# A nanobody against a chemoreceptor zinc-binding domain

The site on this target, a chemoreceptor zinc-binding domain-containing protein from Gammaproteobacteria, posed a problem of mixed chemistry. Helices bearing aromatic, aliphatic and histidine side chains lay beside an acidic loop, so a binder had to bury nonpolar surface while satisfying the polar groups next to it. All structures here were predicted, and each verdict on binding was calculated from the modelled interface rather than measured.

Target sequence: MSSIANTIYQAIVNHTHWKKHLHDIIKQGGNPDDFAIEQDQFDNWLKTNAKELSQYEHYSKVVELNRKLHYEAQKIIHLALSGKPTEAKALIEYGSDFEHLSQNLVQNIIAWHDIVIGKKQQQG

Starting nanobody: EVQLVESGGGLVQAGGSLRLFCAASGFTVSDYAMAWLRQAPGKRREWVALIPEDGSTHYAKSVKDRFTISRDNAKNTVSLQMNSLKPEDTAIYFCAKLVVSFSGFKLSWGQGTQVTVSS

Here is the predicted structure of the unmutated complex.
């Protein structure tokens, strides 16, 4: 329980940190030497634990939303790195597909966490 | 192991052309966004051209309409055709692989190949 709950919590923290970094790249134009080493712990966790995690109703939805978010993030990063920061900014602002996916994903991850905690409390 | 090996650099006169090649091993180039970067003496590395998985192409303003990035999936290579070269194009050119994930992104590049454009 605490291992799954900790992984979910850390994923939200890392996602928030990642979004801030992406905003900084858009603002600065994205110099190649400033790119951080990836921390892909959540994506790897979803893959390596698929058998156990697929029993939760939220798993397939989180995997799908995560894939869609990656696609939107790639478009934003490519635009920022191609010298088009205004276009990149438009794709990450309020009302954007990226923000809707990010919010939807976080909401599903939180709901997943609530179920994990409730299920552990039911067994004695 | 992931490896990126650049080749095709050299000395060329201004106005000339040169074609760079990037041989990739340990991964399939069509699965990732691939790019060319360059670093001139005393300057920071900069983006030159980008080819995402979908095959669309993107260029820095300074090289647009002169440089062409392309991908050969059968040979697992990426190329950069450089036309109408200028002395300011003098730099070490790097082939790069971009990975984007939920919690981050990573850019990896090879040892580079020197391009020198004489006036």
């Amino acid at each position: 329980m605490s291992s799954i709950a900790n992984t979910i919590y850390q994923a939200i923290v890392n996602h928030t940190h990642w979004k801030k970094h992406l905003h900084d790249i858009i603002k600065q134009g994205g110099n190649p030497d400033d790119f951080a080493i990836e921390q892909d712990q959540f994506d790897n966790w979803l893959k390596t634990n698929a058998k156990e995690l697929s029993q939760y109703e939220h798993y397939s939805k989180v995997v799908e939303l995560n894939r869609k978010l990656h696609y939107e993030a790639q478009k934003i990063i490519h635009l920022a790195l191609s010298g088009k920061p205004t276009e990149a900014k438009a794709l990450i602002e309020y009302g954007s597909d990226f923000e809707h996916l990010s919010q939807n994903l976080v909401q599903n991850i939180i709901a997943w966490h609530d179920i994990v905690i409730g299920k552990k409390q039911q067994q004695g | 192991e992931v490896q990126l090996v650049e080749s095709g650099g050299g000395l060329v006169q201004a106005g000339g052309s040169l074609r760079l090649f990037c041989a990739a091993s340990g991964f399939t180039v069509s699965d990732y966004a691939m790019a060319w970067l360059r670093q001139a003496p005393g300057k920071r590395r900069e983006w030159v051209a980008l080819i995402p998985e979908d095959g669309s192409t993107h260029y820095a303003k300074s090289v647009k309409d002169r440089f062409t990035i392309s991908r050969d999936n059968a040979k697992n290579t990426v190329s950069l055709q450089m036309n109408s070269l200028k002395p300011e194009d003098t730099a070490i050119y790097f082939c790069a692989k971009l990975v984007v994930s939920f919690s981050g992104f990573k850019l990896s590049w090879g040892q580079g190949t020197q391009v020198t454009v004489s006036s």

Numbering is sequential along each chain and follows no antibody scheme. Each round edited the parent, the best nanobody so far.

## CDR3 and the far end of CDR2

Round 1 put proline in place of Ser101 and aspartate in place of Phe105, and predicted affinity was lower. Ser101 had hydrogen-bonded to target Asp40, while Phe105 had nestled among target Trp18, His21, Ile25 and Phe35. The variant could not be placed reliably, but proline lacks a hydrogen-bond donor, and aspartate probably suited that nonpolar patch poorly. Both edits were dropped.

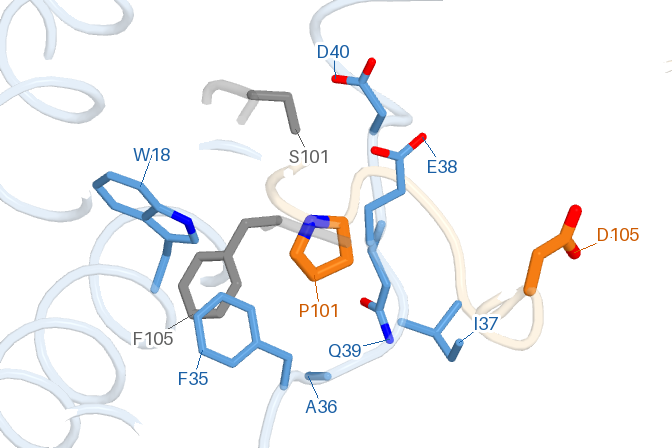
Asp105 and Pro101 overlaid on the parent's pose near target Trp18, Phe35 and Asp40, with old side chains gray, new ones orange and target residues blue. Each close-up shows one of several predicted models, with close polar atoms joined by dashes; the description keeps to bonds found in a majority of the models.

In round 2, glycine in place of His58 and serine in place of Gly104 gave higher predicted affinity and a new parent. Position 58 only grazed target Ser82, before and after. Position 104 exchanged a backbone hydrogen bond to target Trp18 for light contact with target Trp18, Glu38 and Asp40, while binder Val100 shifted from target Ile77 to Ala73. These contacts did not readily explain the gain.

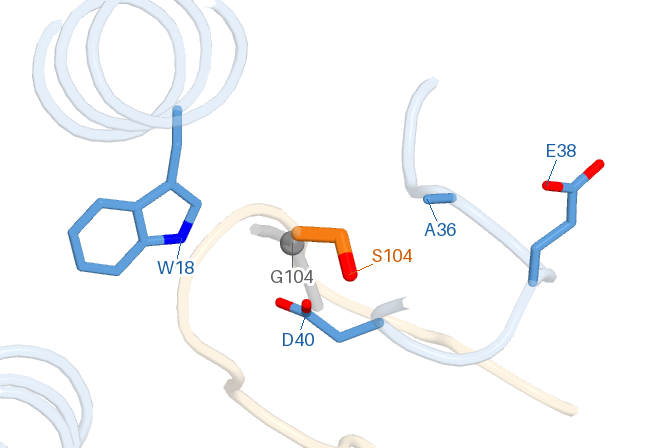
Serine in place of Gly104, near target Trp18, Glu38 and Asp40.

With histidine in place of Tyr59 and valine in place of Leu107, predicted affinity was lower in round 3, and the parent stayed. Tyr59 had hardly reached target Ser82, whereas Leu107 had rested on target Pro32 and Phe35. The shorter valine may have covered that pair less well, although no dependable pose emerged.

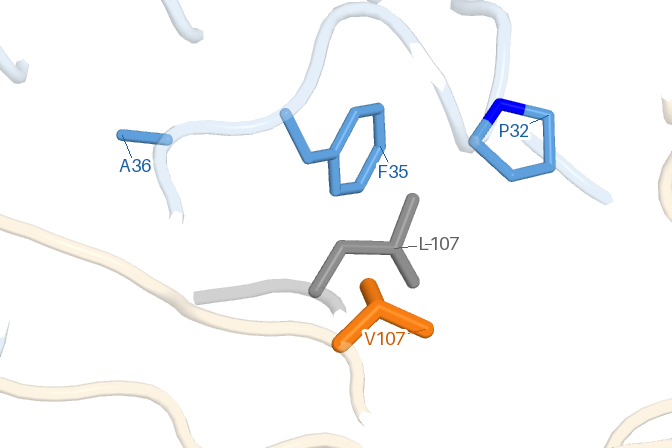
Valine in place of Leu107, near target Pro32 and Phe35.

Round 4 combined tyrosine in place of Ser101, aspartate in place of both Ser103 and Ser104, and phenylalanine in place of Leu107. Predicted affinity was far lower, and the set was discarded. Ser101 and Ser103 had hydrogen-bonded to target Asp40, and Ser104 had lain near target Glu38. The new pose was uncertain, but the acidic loop plausibly repelled the added carboxylates, and the new rings may have caused crowding.

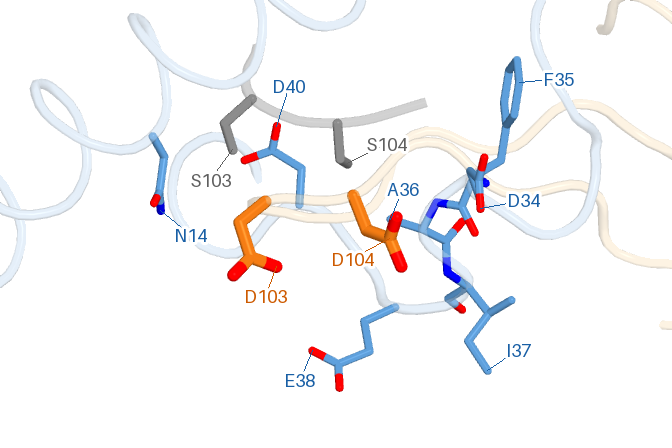
Asp103 and Asp104 overlaid on the parent's pose near target Asn14, Glu38 and Asp40.

Glutamate in place of Ser101 and tyrosine in place of Phe102 left predicted affinity about the same in round 5, so the parent remained. Glu101 gave up serine's hydrogen bonds and brought a like charge close to target Asp40. Tyr102 kept the ring against target His15, Phe42, Asn66 and Leu105, adding a hydrogen bond to that histidine but losing target Ala11 and Ile109. Gains and losses may have cancelled.

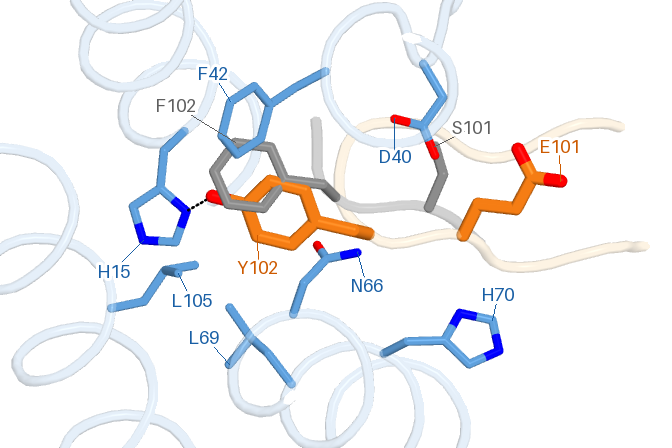
The edits to Tyr102 and Glu101, near target His15, Asp40 and Phe42.

## CDR2 and the flanks of CDR3

Round 6 introduced tyrosine in place of Leu50, arginine in place of Pro52, isoleucine in place of Val100 and alanine in place of Ser101. Predicted affinity was much lower, and none was kept. Leu50 and Pro52 had lain against target His78, and Val100 against target Ala73 and Gln74. Larger residues may not have fitted, and alanine lacked the hydroxyl that had bonded to target Asp40, but without a reliable pose the cause stayed open.

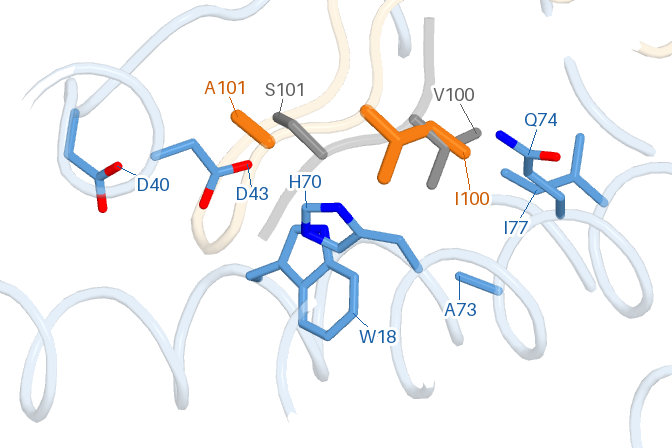
The edits to Ile100 and Ala101, near target Asp40, Ala73 and Gln74.

For round 7, with arginine in place of both Glu53 and Lys106, predicted affinity was far higher, and the variant became the parent. Arg53 preserved a hydrogen bond to target Gln74. Where Lys106 had only brushed target Gln39, Arg106 lay along target Ala36, Ile37, Glu38 and Gln39. A broad, positive guanidinium group plausibly suited this acidic loop, though the charge reversal at position 53 may also have helped.

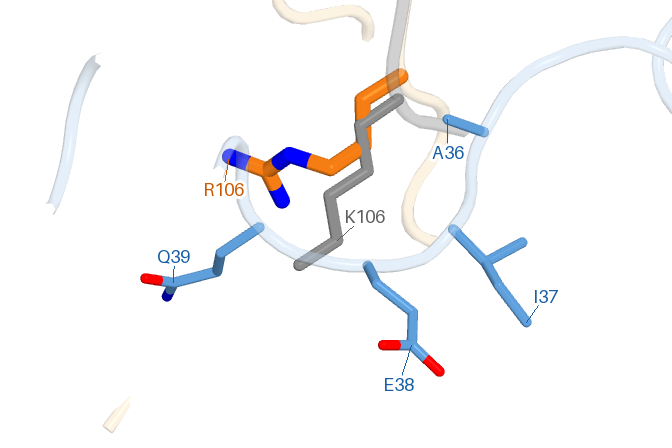
Arginine in place of Lys106, beside target Ala36 through Gln39.

Serine in place of Ala33 and arginine in place of Leu107 made predicted affinity far lower in round 8, and were dropped. Ala33 had contacted target His78. Leu107 had covered target Pro32 and Phe35 while its backbone bonded to that of target Ala36. The variant had no trustworthy pose, but a charged side chain probably matched those nonpolar rings badly.

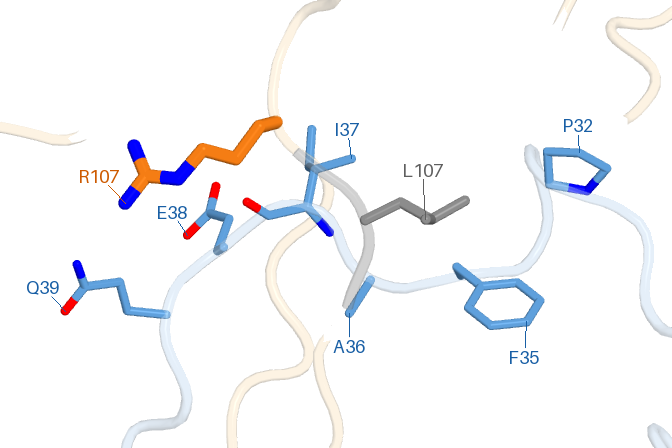
Arg107 overlaid on the parent's pose near target Pro32, Phe35 and Ala36.

Round 9 tried serine in place of Gly58 and tyrosine in place of Leu107. Predicted affinity was much lower, leaving the parent unchanged. Gly58 had scarcely met target Ser82, so disruption of leucine's fit on target Pro32 and Phe35 seemed the likelier cause, though the model was too uncertain to show it.

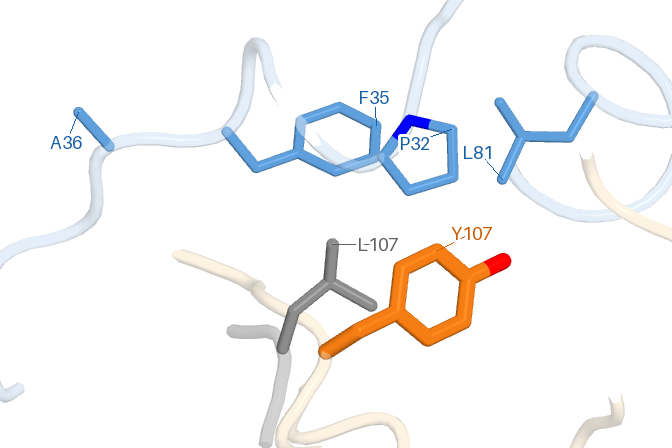
Tyrosine in place of Leu107, near target Pro32, Phe35 and Leu81.

Alanine in place of Pro52 and aspartate in place of Ser56 brought higher predicted affinity in round 10, and both were carried forward. Ala52 maintained the packing against target His78. Ser56 had made only glancing contact with target Lys84, but Asp56 formed a salt bridge with it and hydrogen-bonded to target His78. This pairing probably contributed, although the edits were not tested separately.

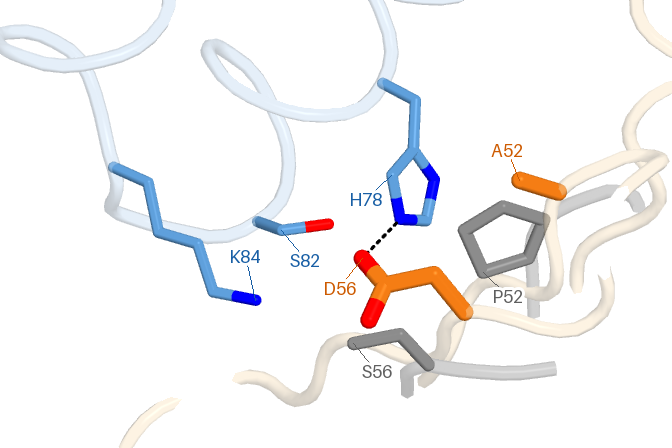
The edits to Asp56 and Ala52, near target His78, Ser82 and Lys84.

In round 11, tyrosine in place of Leu98 and leucine in place of Arg106 gave lower predicted affinity and were not kept. Tyr98 traded packing on target Phe35 and Ile77 for hydrogen bonds to target Gln74 and His78. Leu106 still met target Glu38 but lost target Ala36 and Gln39. The new bonds apparently did not repay the lost packing and positive charge.

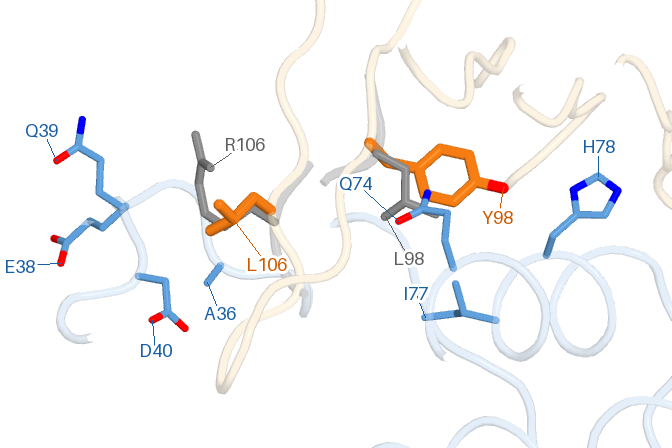
The edits to Leu106 and Tyr98, near target Glu38, Gln74 and His78.

## CDR3 between the helices and the acidic loop

Round 12 put alanine in place of Thr57 and glycine in place of Ser101, with predicted affinity essentially unchanged, and the parent was retained. Position 57 stayed at the margin of the site. Gly101 lost serine's packing on target Asp40, kept the backbone hydrogen bond to target Trp18 and added another to target His70, suggesting that the serine side chain was dispensable.

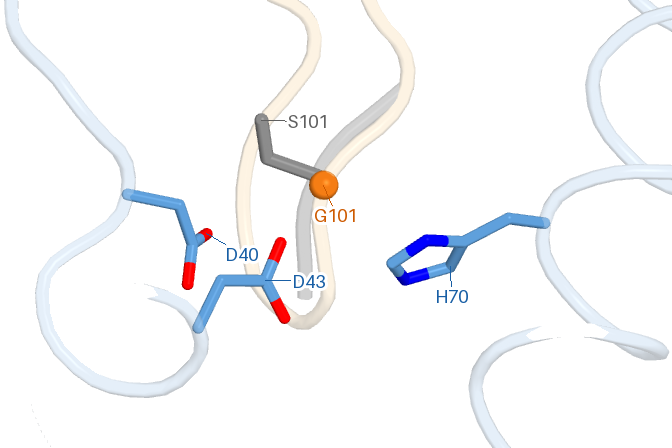
Glycine in place of Ser101, near target Asp40, Asp43 and His70.

Threonine in place of Val100, tyrosine in place of Phe102, aspartate in place of Ser104 and asparagine in place of Phe105 came together in round 13. Predicted affinity was far lower, and all were discarded. Val100, Phe102 and Phe105 had covered largely nonpolar surface, including target Trp18, Phe35, Phe42 and Ala73. No clear pose resulted, but burying more polar groups there was probably costly, as was an acid near target Asp40.

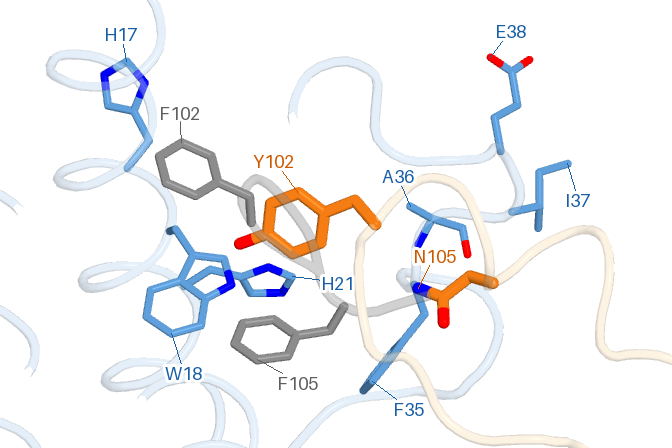
Tyr102 and Asn105 overlaid on the parent's pose near target Trp18, His21 and Phe35.

With tyrosine in place of both Phe105 and Arg106, predicted affinity was much lower in round 14, and the parent stood. Tyr105 kept most of its neighbours but lost target Leu22, and Tyr106 still lay along the acidic loop. Such similar packing explained little. A buried hydroxyl at position 105 or the missing charge at position 106 may have mattered more.

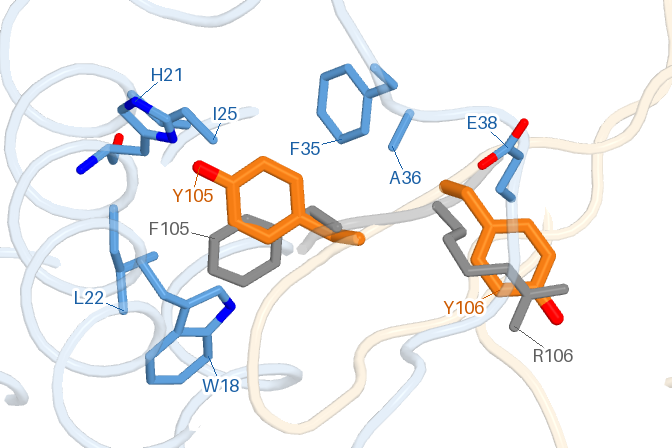
The edits to Tyr105 and Tyr106, near target Trp18, Leu22 and Glu38.

Round 15 paired alanine in place of Ile51 with threonine in place of Ser104. Predicted affinity was similar to the parent's, and neither edit was adopted. Position 51 remained in faint contact with target His78. Thr104 gained packing on target Ala36 and a backbone hydrogen bond to target Asp40, perhaps offset by the loss of the backbone bond between binder Asp56 and target His78.

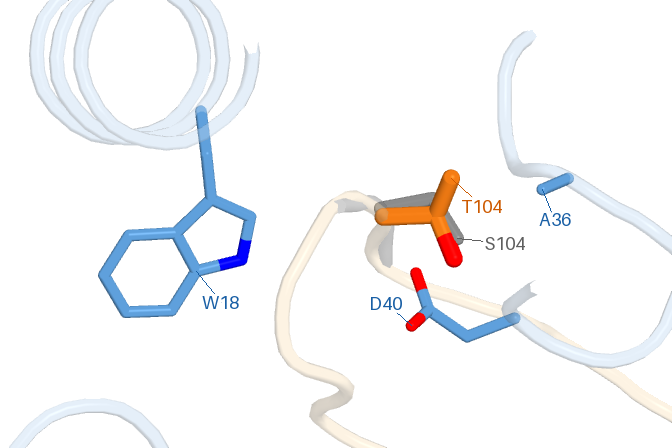
Threonine in place of Ser104, near target Trp18, Ala36 and Asp40.

Alanine in place of Ser104 and tyrosine in place of Arg106 gave far lower predicted affinity in round 16, and were set aside. Ala104 lost a light contact with target Asp40, while Tyr106 met target Ala36, Glu38 and Gln39 just as arginine had. This again suggested that charge mattered at position 106, though serine's hydroxyl was also gone and binder Ala33 and Arg53 lost their packing on target Gln74.

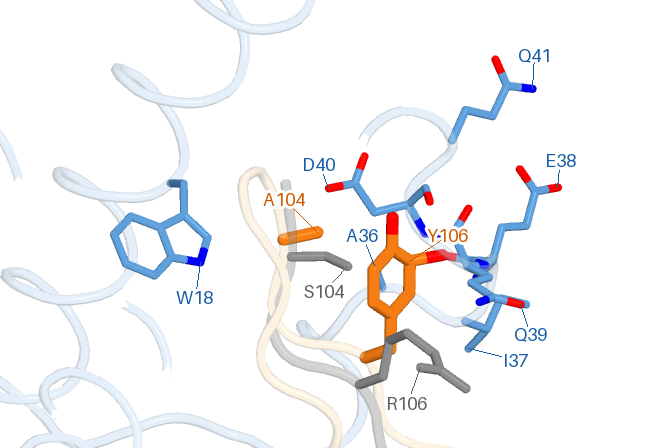
The edits to Tyr106 and Ala104, near target Ala36, Glu38 and Gln39.

When round 17 put leucine in place of both Ser101 and Phe105, predicted affinity was much lower, so the parent was kept. Leu101 pressed against target Asp40 and Asp43 and lost the backbone bond to target Trp18. Leu105 no longer reached target His21 or Ile25, or bonded to the backbone of target Ala36. Leucine may have been too greasy beside the acids and too small to replace the ring.

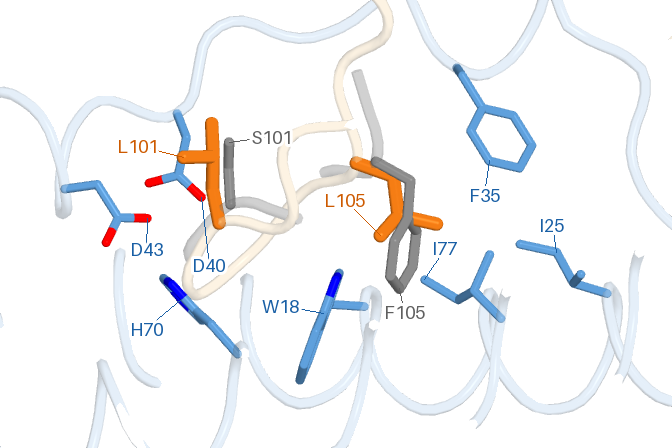
The edits to Leu105 and Leu101, near target Trp18, Ile25 and Asp40.

Round 18 combined glycine in place of Ala33, isoleucine in place of Leu98, threonine in place of Val99 and glycine in place of Ser101. Predicted affinity was higher, and all were kept. Gly33 lost contact with target Gln74, Ile98 left target Phe35 and Ile77, and position 99 still had no steady partner. Gly101 retained the backbone bond to target Trp18, while binder Phe102 gained backbone hydrogen bonds to target His15 and Asp40. CDR3 may have settled better as a whole, since Gly101 had brought no clear gain in round 12.

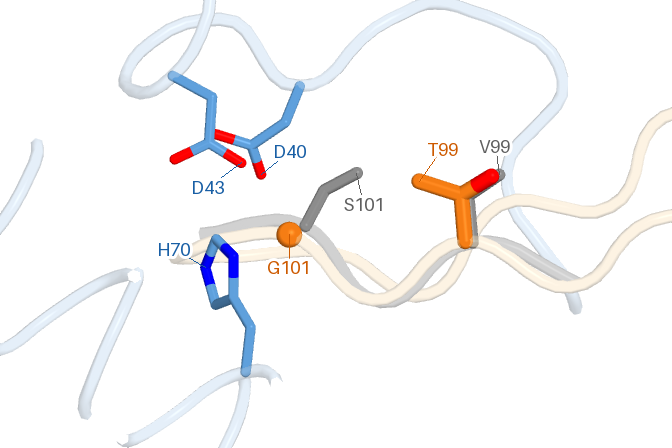
The edits to Gly101 and Thr99, with target Asp40, Asp43 and His70.

## The whole interface

The design from round 18 was the best overall, with far higher predicted affinity than the starting nanobody and a confidently modelled interface. It carried the edits of rounds 2, 7, 10 and 18.

Final nanobody: EVQLVESGGGLVQAGGSLRLFCAASGFTVSDYGMAWLRQAPGKRREWVALIARDGDTGYAKSVKDRFTISRDNAKNTVSLQMNSLKPEDTAIYFCAKITVGFSSFRLSWGQGTQVTVSS

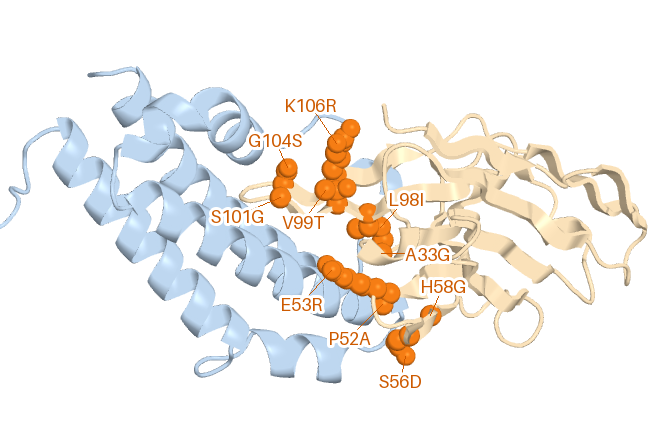
The final complex, with the target pale blue, the binder pale orange and side chains that differ from the start as orange spheres.

The predictions favored a hydrophobic CDR3 core: Val100 against target His70, Ala73 and Gln74, Phe102 among target His15, Phe42 and Leu105, and Phe105 among target Trp18, Leu22, Ile25 and Phe35. Binder Leu107 covered target Pro32 and Phe35, together with framework Trp47. Around this core they favored complementary charges, with Arg106 along the target's acidic loop and Asp56 beside target His78 and Lys84. Small residues suited the approach to target Asp40, namely glycine or serine at binder position 101 and serine at 103 and 104, with threonine tolerated at 104.

Because edits always came in groups, each preference remained an inference. On that footing, the predictions argued against replacing binder Phe105 or Leu107, even conservatively, against removing the charge of Arg106, and against placing acids at positions 103 and 104.